Q: The target is an alpha/beta hydrolase family protein from Streptomyces: MGGGVVYNTLVVAPGLFDAAVAYAPVSARPEENIDHFQRPNGDPVVTEIEERHGTPEENPGFWRGVTPLSYVDRVTEPLLIQHGSADDTCPPEWSREAAAAFEEAGKDVELRTVPGEGHIFGPKWASSMDVTEAFLARHLR

The starting minibinder is: SLPSLLGPPTERRRFSDDVEVEIYDDDDDDDGDDDVVVVIDVSNVELLRPVLRSLPPNVSAIFVRRR

Folding the sequences together gives this model.
Amino acid sequence: MGGGVVYNTLVVAPGLFDAAVAYAPVSARPEENIDHFQRPNGDPVVTEIEERHGTPEENPGFWRGVTPLSYVDRVTEPLLIQHGSADDTCPPEWSREAAAAFEEAGKDVELRTVPGEGHIFGPKWASSMDVTEAFLARHLR
Amino acid sequence: SLPSLLGPPTERRRFSDDVEVEIYDDDDDDDGDDDVVVVIDVSNVELLRPVLRSLPPNVSAIFVRRR
């Protein structure tokens, strides 16, 4: 999910680009991604991180410090997120939470939840690109 | 620099003198799908349409820079 790359890039390198678009992003909260993708598979990286830094309950400061949403005030670029409502790989709730955090921070974010699409868009991919094109045209004059 | 944030691109496409595209196809992520990140450099926003229409649905992020 390159969507998490979008959140990290915008908070680490504001101004590097002029606009960004994310499709079906992972959670902007690393602990949610770990619980969803690594922990169920027994990935030893979970134990290694939590032995070194603590669990989110044990050391909330560490987990807050590696969460891109803690740094959303740094974002300067407009962001469009498009997310399928039927995505069962990356729940669309994750992008709703991220968009709400961007909006609360006064940032230029647009979220489009695309009815019936899953994680990889099918019949609505072409129309999603029309939305992306229009978004970019509005922000890149 | 861009290489330090995204690493080197896995592919570079030049649509014209005014449109350049870099593709970052990271196959290492254990989140169930390939992450495909696209960086588009354009001189004019109206040149984006053919690039965008060429992108496959496994693209997860698009960054645009106007030069």

A: All structures and binding outcomes here are computed predictions, not laboratory measurements.

Q: Is changing binder Val45 to Gln, Leu52 to Val, Phe63 to Met and Val64 to Asp bad news for binding?

A: Yes, predicted binding falls sharply. The binder shifts, and Met63 takes over the strand hydrogen bonds that Val64 made with target Asp18 and Ala19. Asp64 lies near target Asp18, where like charges may repel, and the shorter Val52 loses target Thr132 and Leu136.

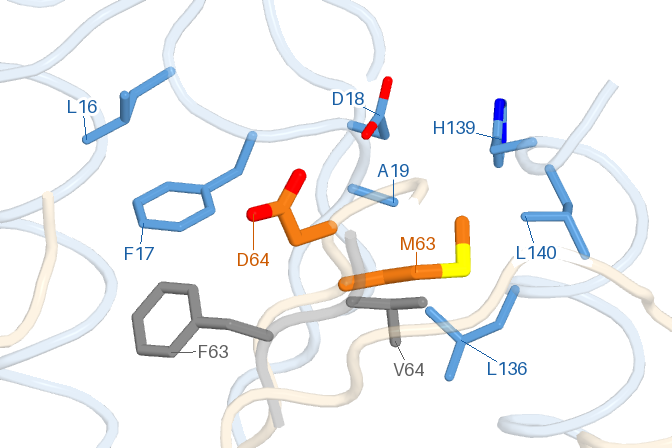
Phe63 to Met and Val64 to Asp near target Phe17, Asp18 and Leu136, with old side chains gray, new ones orange and target residues blue. Only one of the repeated predictions is pictured each time, with dashes for its possible hydrogen bonds; the text follows the consensus of the predictions, so the two can differ.

Q: Would I regret ordering Leu2 to Ile, Pro56 to Ser, Ser60 to Ala and Arg66 to Phe?

A: Not really; predicted binding is about unchanged, so the starting sequence remains the working design. Ala60 and Phe66 keep their hydrogen bonds to target Tyr23 and Asp18, which use the binder's backbone.

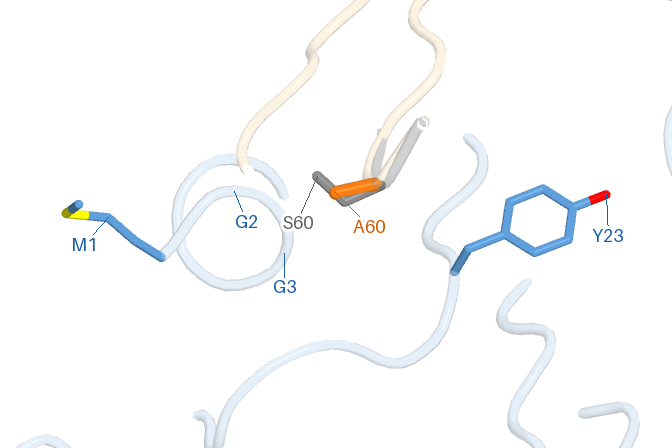
Ser60 to Ala near target Gly2 and Tyr23.

Q: Choose one label for Arg49 to Asn, Ser60 to Val and Ile62 to Phe: beneficial, detrimental or neutral.

A: Strongly detrimental, by prediction. In the second helix, Asn49 trades a salt bridge with target Glu133 for a hydrogen bond. Val60 loses target Gly2, while Phe62 adds packing against target Val21 and Tyr23. The lost charge pairing or the extra bulk could be responsible.

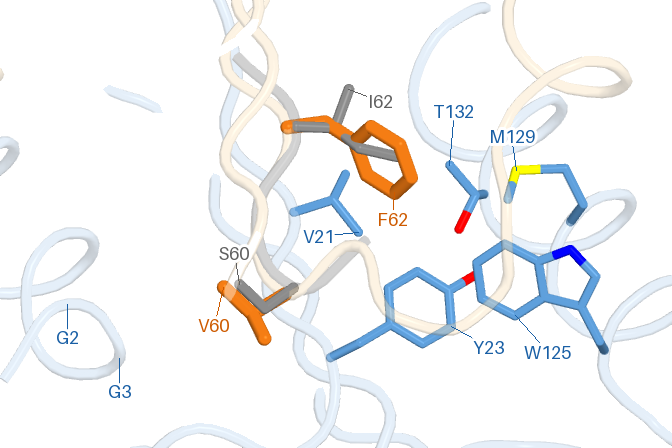
Ile62 to Phe and Ser60 to Val near target Val21, Tyr23 and Met129.

Q: Could Leu5 to Ser, Val37 to Ala, Arg53 to Ile and Ala61 to Gly boost affinity?

A: No, predicted binding stays level. Ser5 swaps packing against target Val12 for a hydrogen bond to target Thr9. Ile53 loses the salt bridges to target Asp130 and Glu133, but binder Arg49 now pairs with both, perhaps compensating.

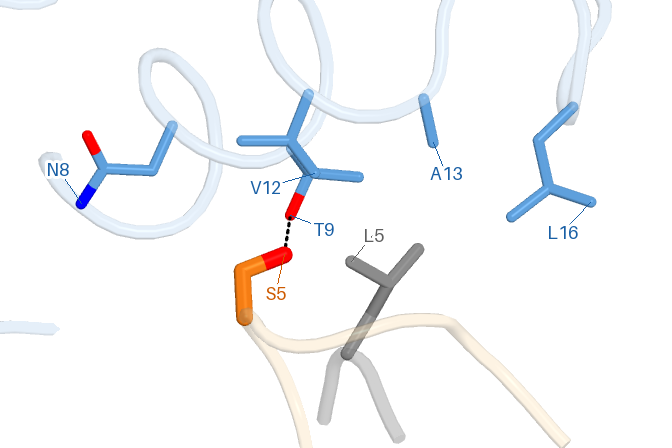
Leu5 to Ser near target Thr9 and Val12.

Q: Is the variant with Asp35 to Val, Leu55 to Val, Pro57 to Phe and Asn58 to Val an upgrade or a downgrade?

A: A predicted downgrade. These loop substitutions add nonpolar contact around target Ile120 and Trp125, but position 35 loses its hydrogen bonds to target Met1 and Gly2, and position 55 its bond to Trp125. The added packing may not repay those losses.

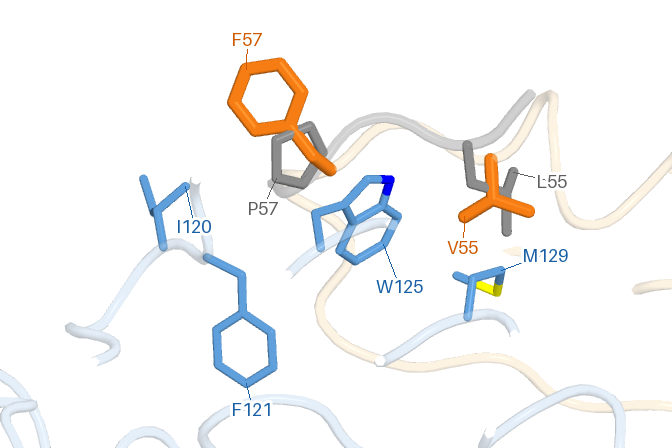
Pro57 to Phe and Leu55 to Val near target Ile120, Trp125 and Met129.

Q: Are Val19 to Ala, Val36 to Leu, Ala61 to Ser and Arg65 to Lys bad news?

A: No, predicted binding improves, and this becomes the working design. The contacts hardly explain why. Positions 19 and 36 stay off the target, Ser61 only grazes it, and Lys65 rests against target Phe17 as arginine did. Binder Ser60 does gain a hydrogen bond to target Gly3.

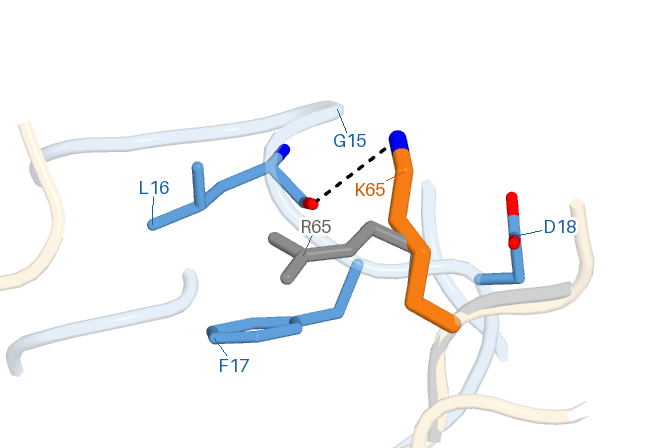
Arg65 to Lys near target Phe17 and Asp18.

Q: Would I regret ordering Leu6 to Phe, Asp30 to Leu and Asp35 to Arg?

A: No, binding is predicted to improve, and all three join the working design. In the first helix, Phe6 reaches beyond target Val5 to Thr9 and Phe17. Loop residue Leu30 removes a likely repulsion with target Asp43 and settles against target Asn33 and Phe37. The long Arg35 hydrogen-bonds to the backbone of target Tyr23 and Ala24, where aspartate made no firm contact. Any of them could contribute.

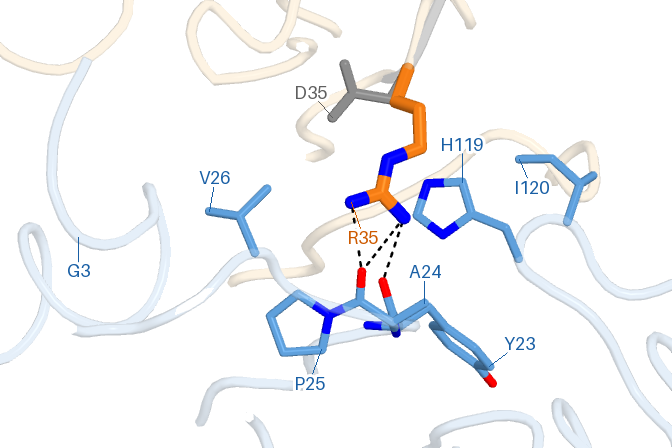
Asp35 to Arg near target Tyr23, Ala24 and Ile120.

Q: Which label fits Leu5 to Asn, Glu46 to Tyr, Pro57 to Gly and Ser60 to Phe?

A: Detrimental, as modelled. Gly57 gives up proline's rigidity and most of its contact with target Ile120 and Trp125. Phe60 reaches target His119 and Ile120, while binder Arg35 loses Ile120. Since alanine is tolerated at 60 and valine also appears in a weaker variant, a small side chain may fit best.

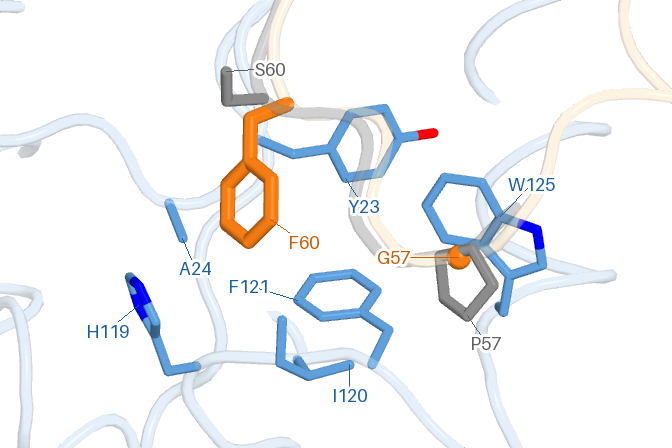
Ser60 to Phe and Pro57 to Gly near target Tyr23, Ile120 and Trp125.

Q: Could Leu30 to Tyr, Val45 to Ile, Pro56 to Leu and Phe63 to Tyr strengthen binding?

A: No, it is expected to stay level, and they are not kept. Tyr63 retains most of phenylalanine's contacts, including target Val6, Thr9 and Phe17, and Ile45 still meets target Leu140. Tyr30 extends to target Val26 and Gln38 without evident benefit.

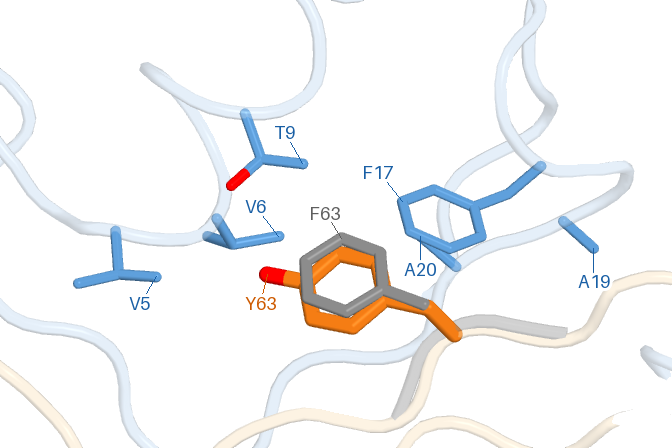
Phe63 to Tyr near target Val6, Thr9 and Phe17.

Q: Upgrade or downgrade: Asp33 to Ser, Glu46 to Leu, Ser61 to Met and Arg66 to His?

A: Neither; a sideways move in the predictions. Met61 gains contact with target Val5 and Val6, while binder Phe63 loses Val5. His66 keeps the backbone bond to target Asp18, again suggesting that arginine is dispensable there.

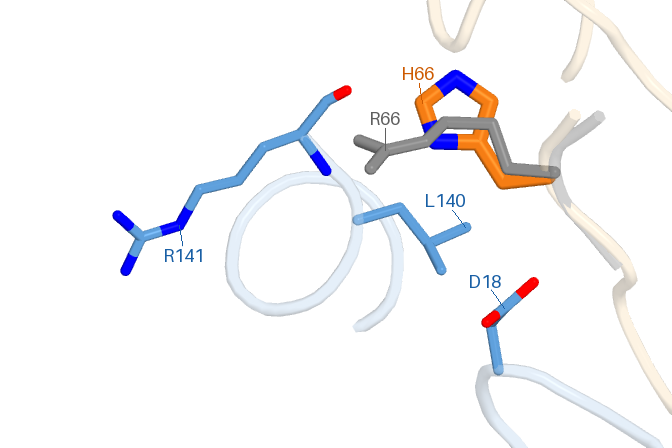
Arg66 to His near target Asp18, Leu140 and Arg141.

Q: Are Val45 to Asp, Leu48 to Met and Phe63 to Ser bad news?

A: Yes, predicted binding weakens. Of the patch that Phe63 covers, little Ser63 keeps only target Phe17. Charged Asp45 largely withdraws from target Ala137, Leu140 and Arg141, while Met48 still meets target Leu136. Lost hydrophobic packing is the likely cost.

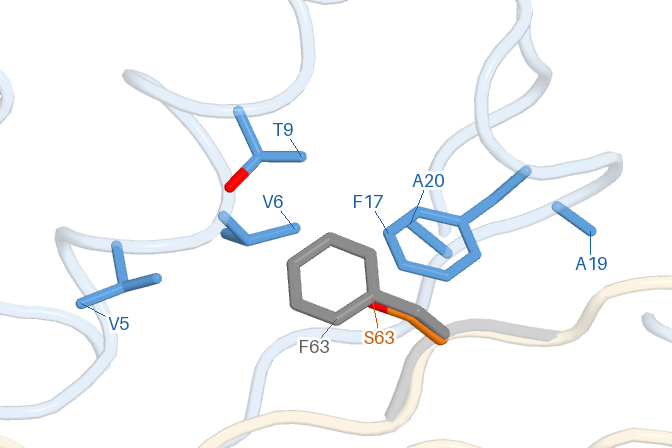
Phe63 to Ser near target Val5, Val6, Thr9 and Phe17.

Q: Would I regret ordering Leu52 to Arg, Ser61 to Tyr and Lys65 to Tyr?

A: Probably; predicted binding gets much worse. Arg52 gains salt bridges to target Asp130 and Glu133 but, like valine earlier, loses target Thr132 and Leu136. That suggests leucine's fit against this helix matters more than added charge pairs. The tyrosines may share the blame, though both touch the target.

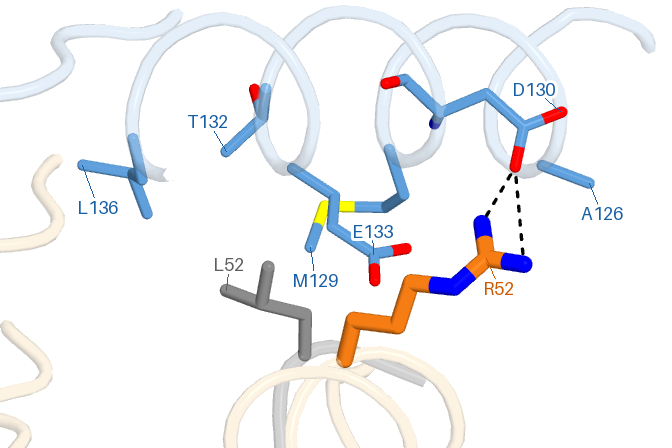
Leu52 to Arg near target Asp130, Thr132, Glu133 and Leu136.

Q: How would you label Asp28 to Met, Leu30 to Val, Pro57 to Glu and Val64 to Tyr?

A: Detrimental, by prediction. Tyr64 keeps the strand pairing but loses target Leu136, as aspartate did, so compact valine may suit this spot better. Met28 drops the hydrogen bonds to target Gly4 and Val5, Val30 loses target Asn33, and Glu57 loses target Ile120.

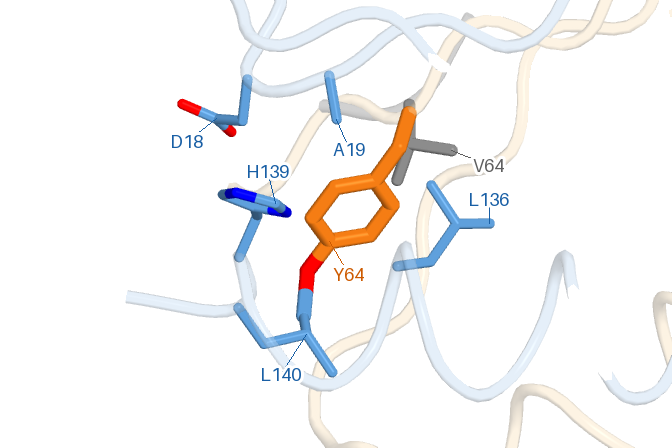
Val64 to Tyr near target Asp18, Leu136 and Leu140.

Q: Could Pro8 to Glu, Phe15 to Tyr and Asn44 to Asp raise affinity?

A: No, computed binding stays about level. None of these positions holds a lasting contact with the target, before or after.

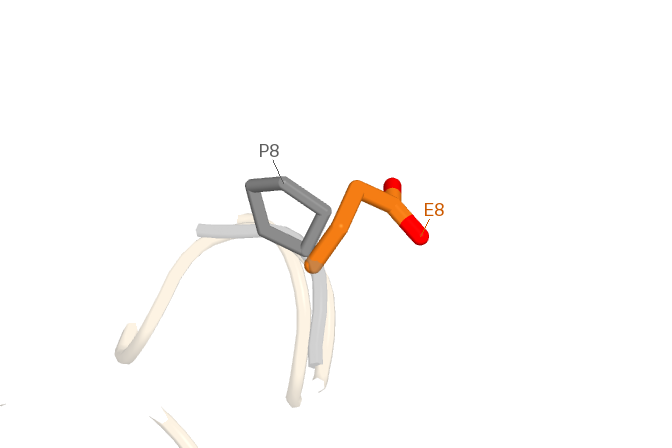
Pro8 to Glu, with no target residue close enough to draw.

Q: Is Phe6 to Leu with Asp28 to Ser, Arg35 to Thr and Ser61 to Met an upgrade or a downgrade?

A: A predicted downgrade. Leu6 loses target Thr9 and Phe17, and Ser28 and Thr35 both let go of the target. Met61 is tolerated in an earlier variant, so these shorter side chains are the likelier cause.

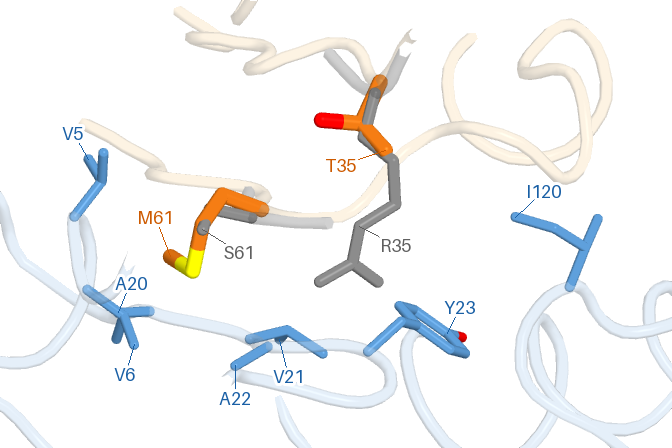
Ser61 to Met and Arg35 to Thr near target Val6, Val21, Tyr23 and Ile120.

Q: Are Glu20 to Asp, Asp33 to Ser, Pro50 to Glu and Asn58 to Ala bad news?

A: Neither good nor bad, as predicted. Positions 20 and 50 remain off the target, and 33 and 58 only brush its loop around Ile120. Binder Asp28 loses its contacts with target Gly4 and Val5, so those may be dispensable.

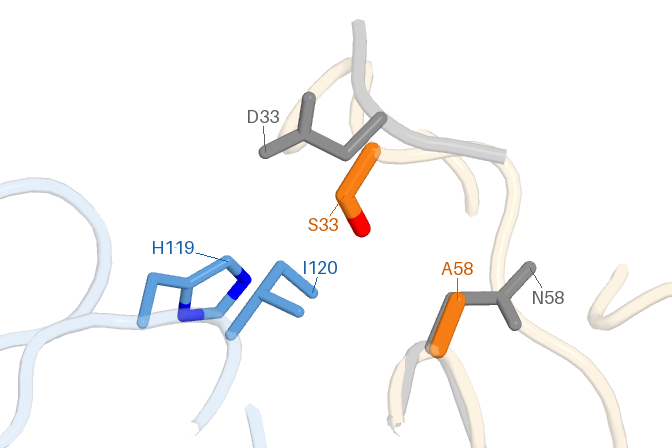
Asp33 to Ser and Asn58 to Ala near target His119 and Ile120.

Q: Which design comes out best overall?

A: The working design, with Leu6 to Phe, Val19 to Ala, Asp30 to Leu, Asp35 to Arg, Val36 to Leu, Ala61 to Ser and Arg65 to Lys. It is predicted to bind better than the start, through a confidently modelled interface: SLPSLFGPPTERRRFSDDAEVEIYDDDDDLDGDDRLVVVIDVSNVELLRPVLRSLPPNVSSIFVKRR

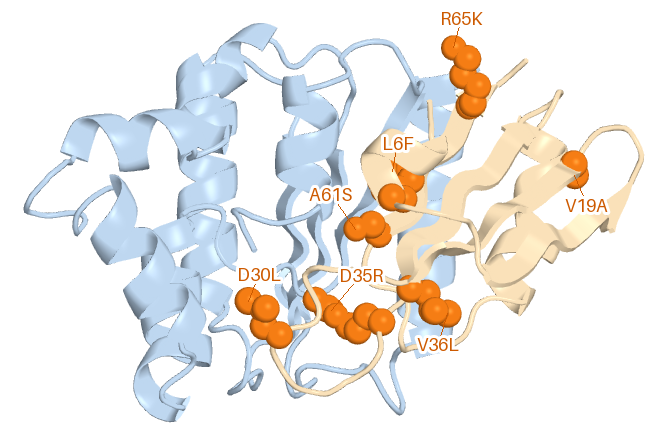
The final complex, with the target pale blue, the binder pale orange and side chains that differ from the start as orange spheres.

Q: What does this target want from a binder?

A: The predictions favor backbone pairing from binder positions 60, 62, 64 and 66 to the target stretch from Asp18 to Tyr23, with hydrophobic packing on both sides. One side takes aromatic rings at 6 and 63, against target Thr9 and Phe17. The other takes aliphatic residues at 45, 48, 52 and 64, against the target helix bearing Leu136 and Leu140, with Arg49 meeting target Glu133.

In the loops, they favor leucine or tyrosine at 30 against target Phe37, Arg35 reaching the target backbone, Pro57 against target Trp125, and a small residue at 60.

They argue against charge at 45, 52 or 64, losing the ring at 63, and bulk at 60, 62 or 64. Because substitutions come in groups, each single-position preference is an inference.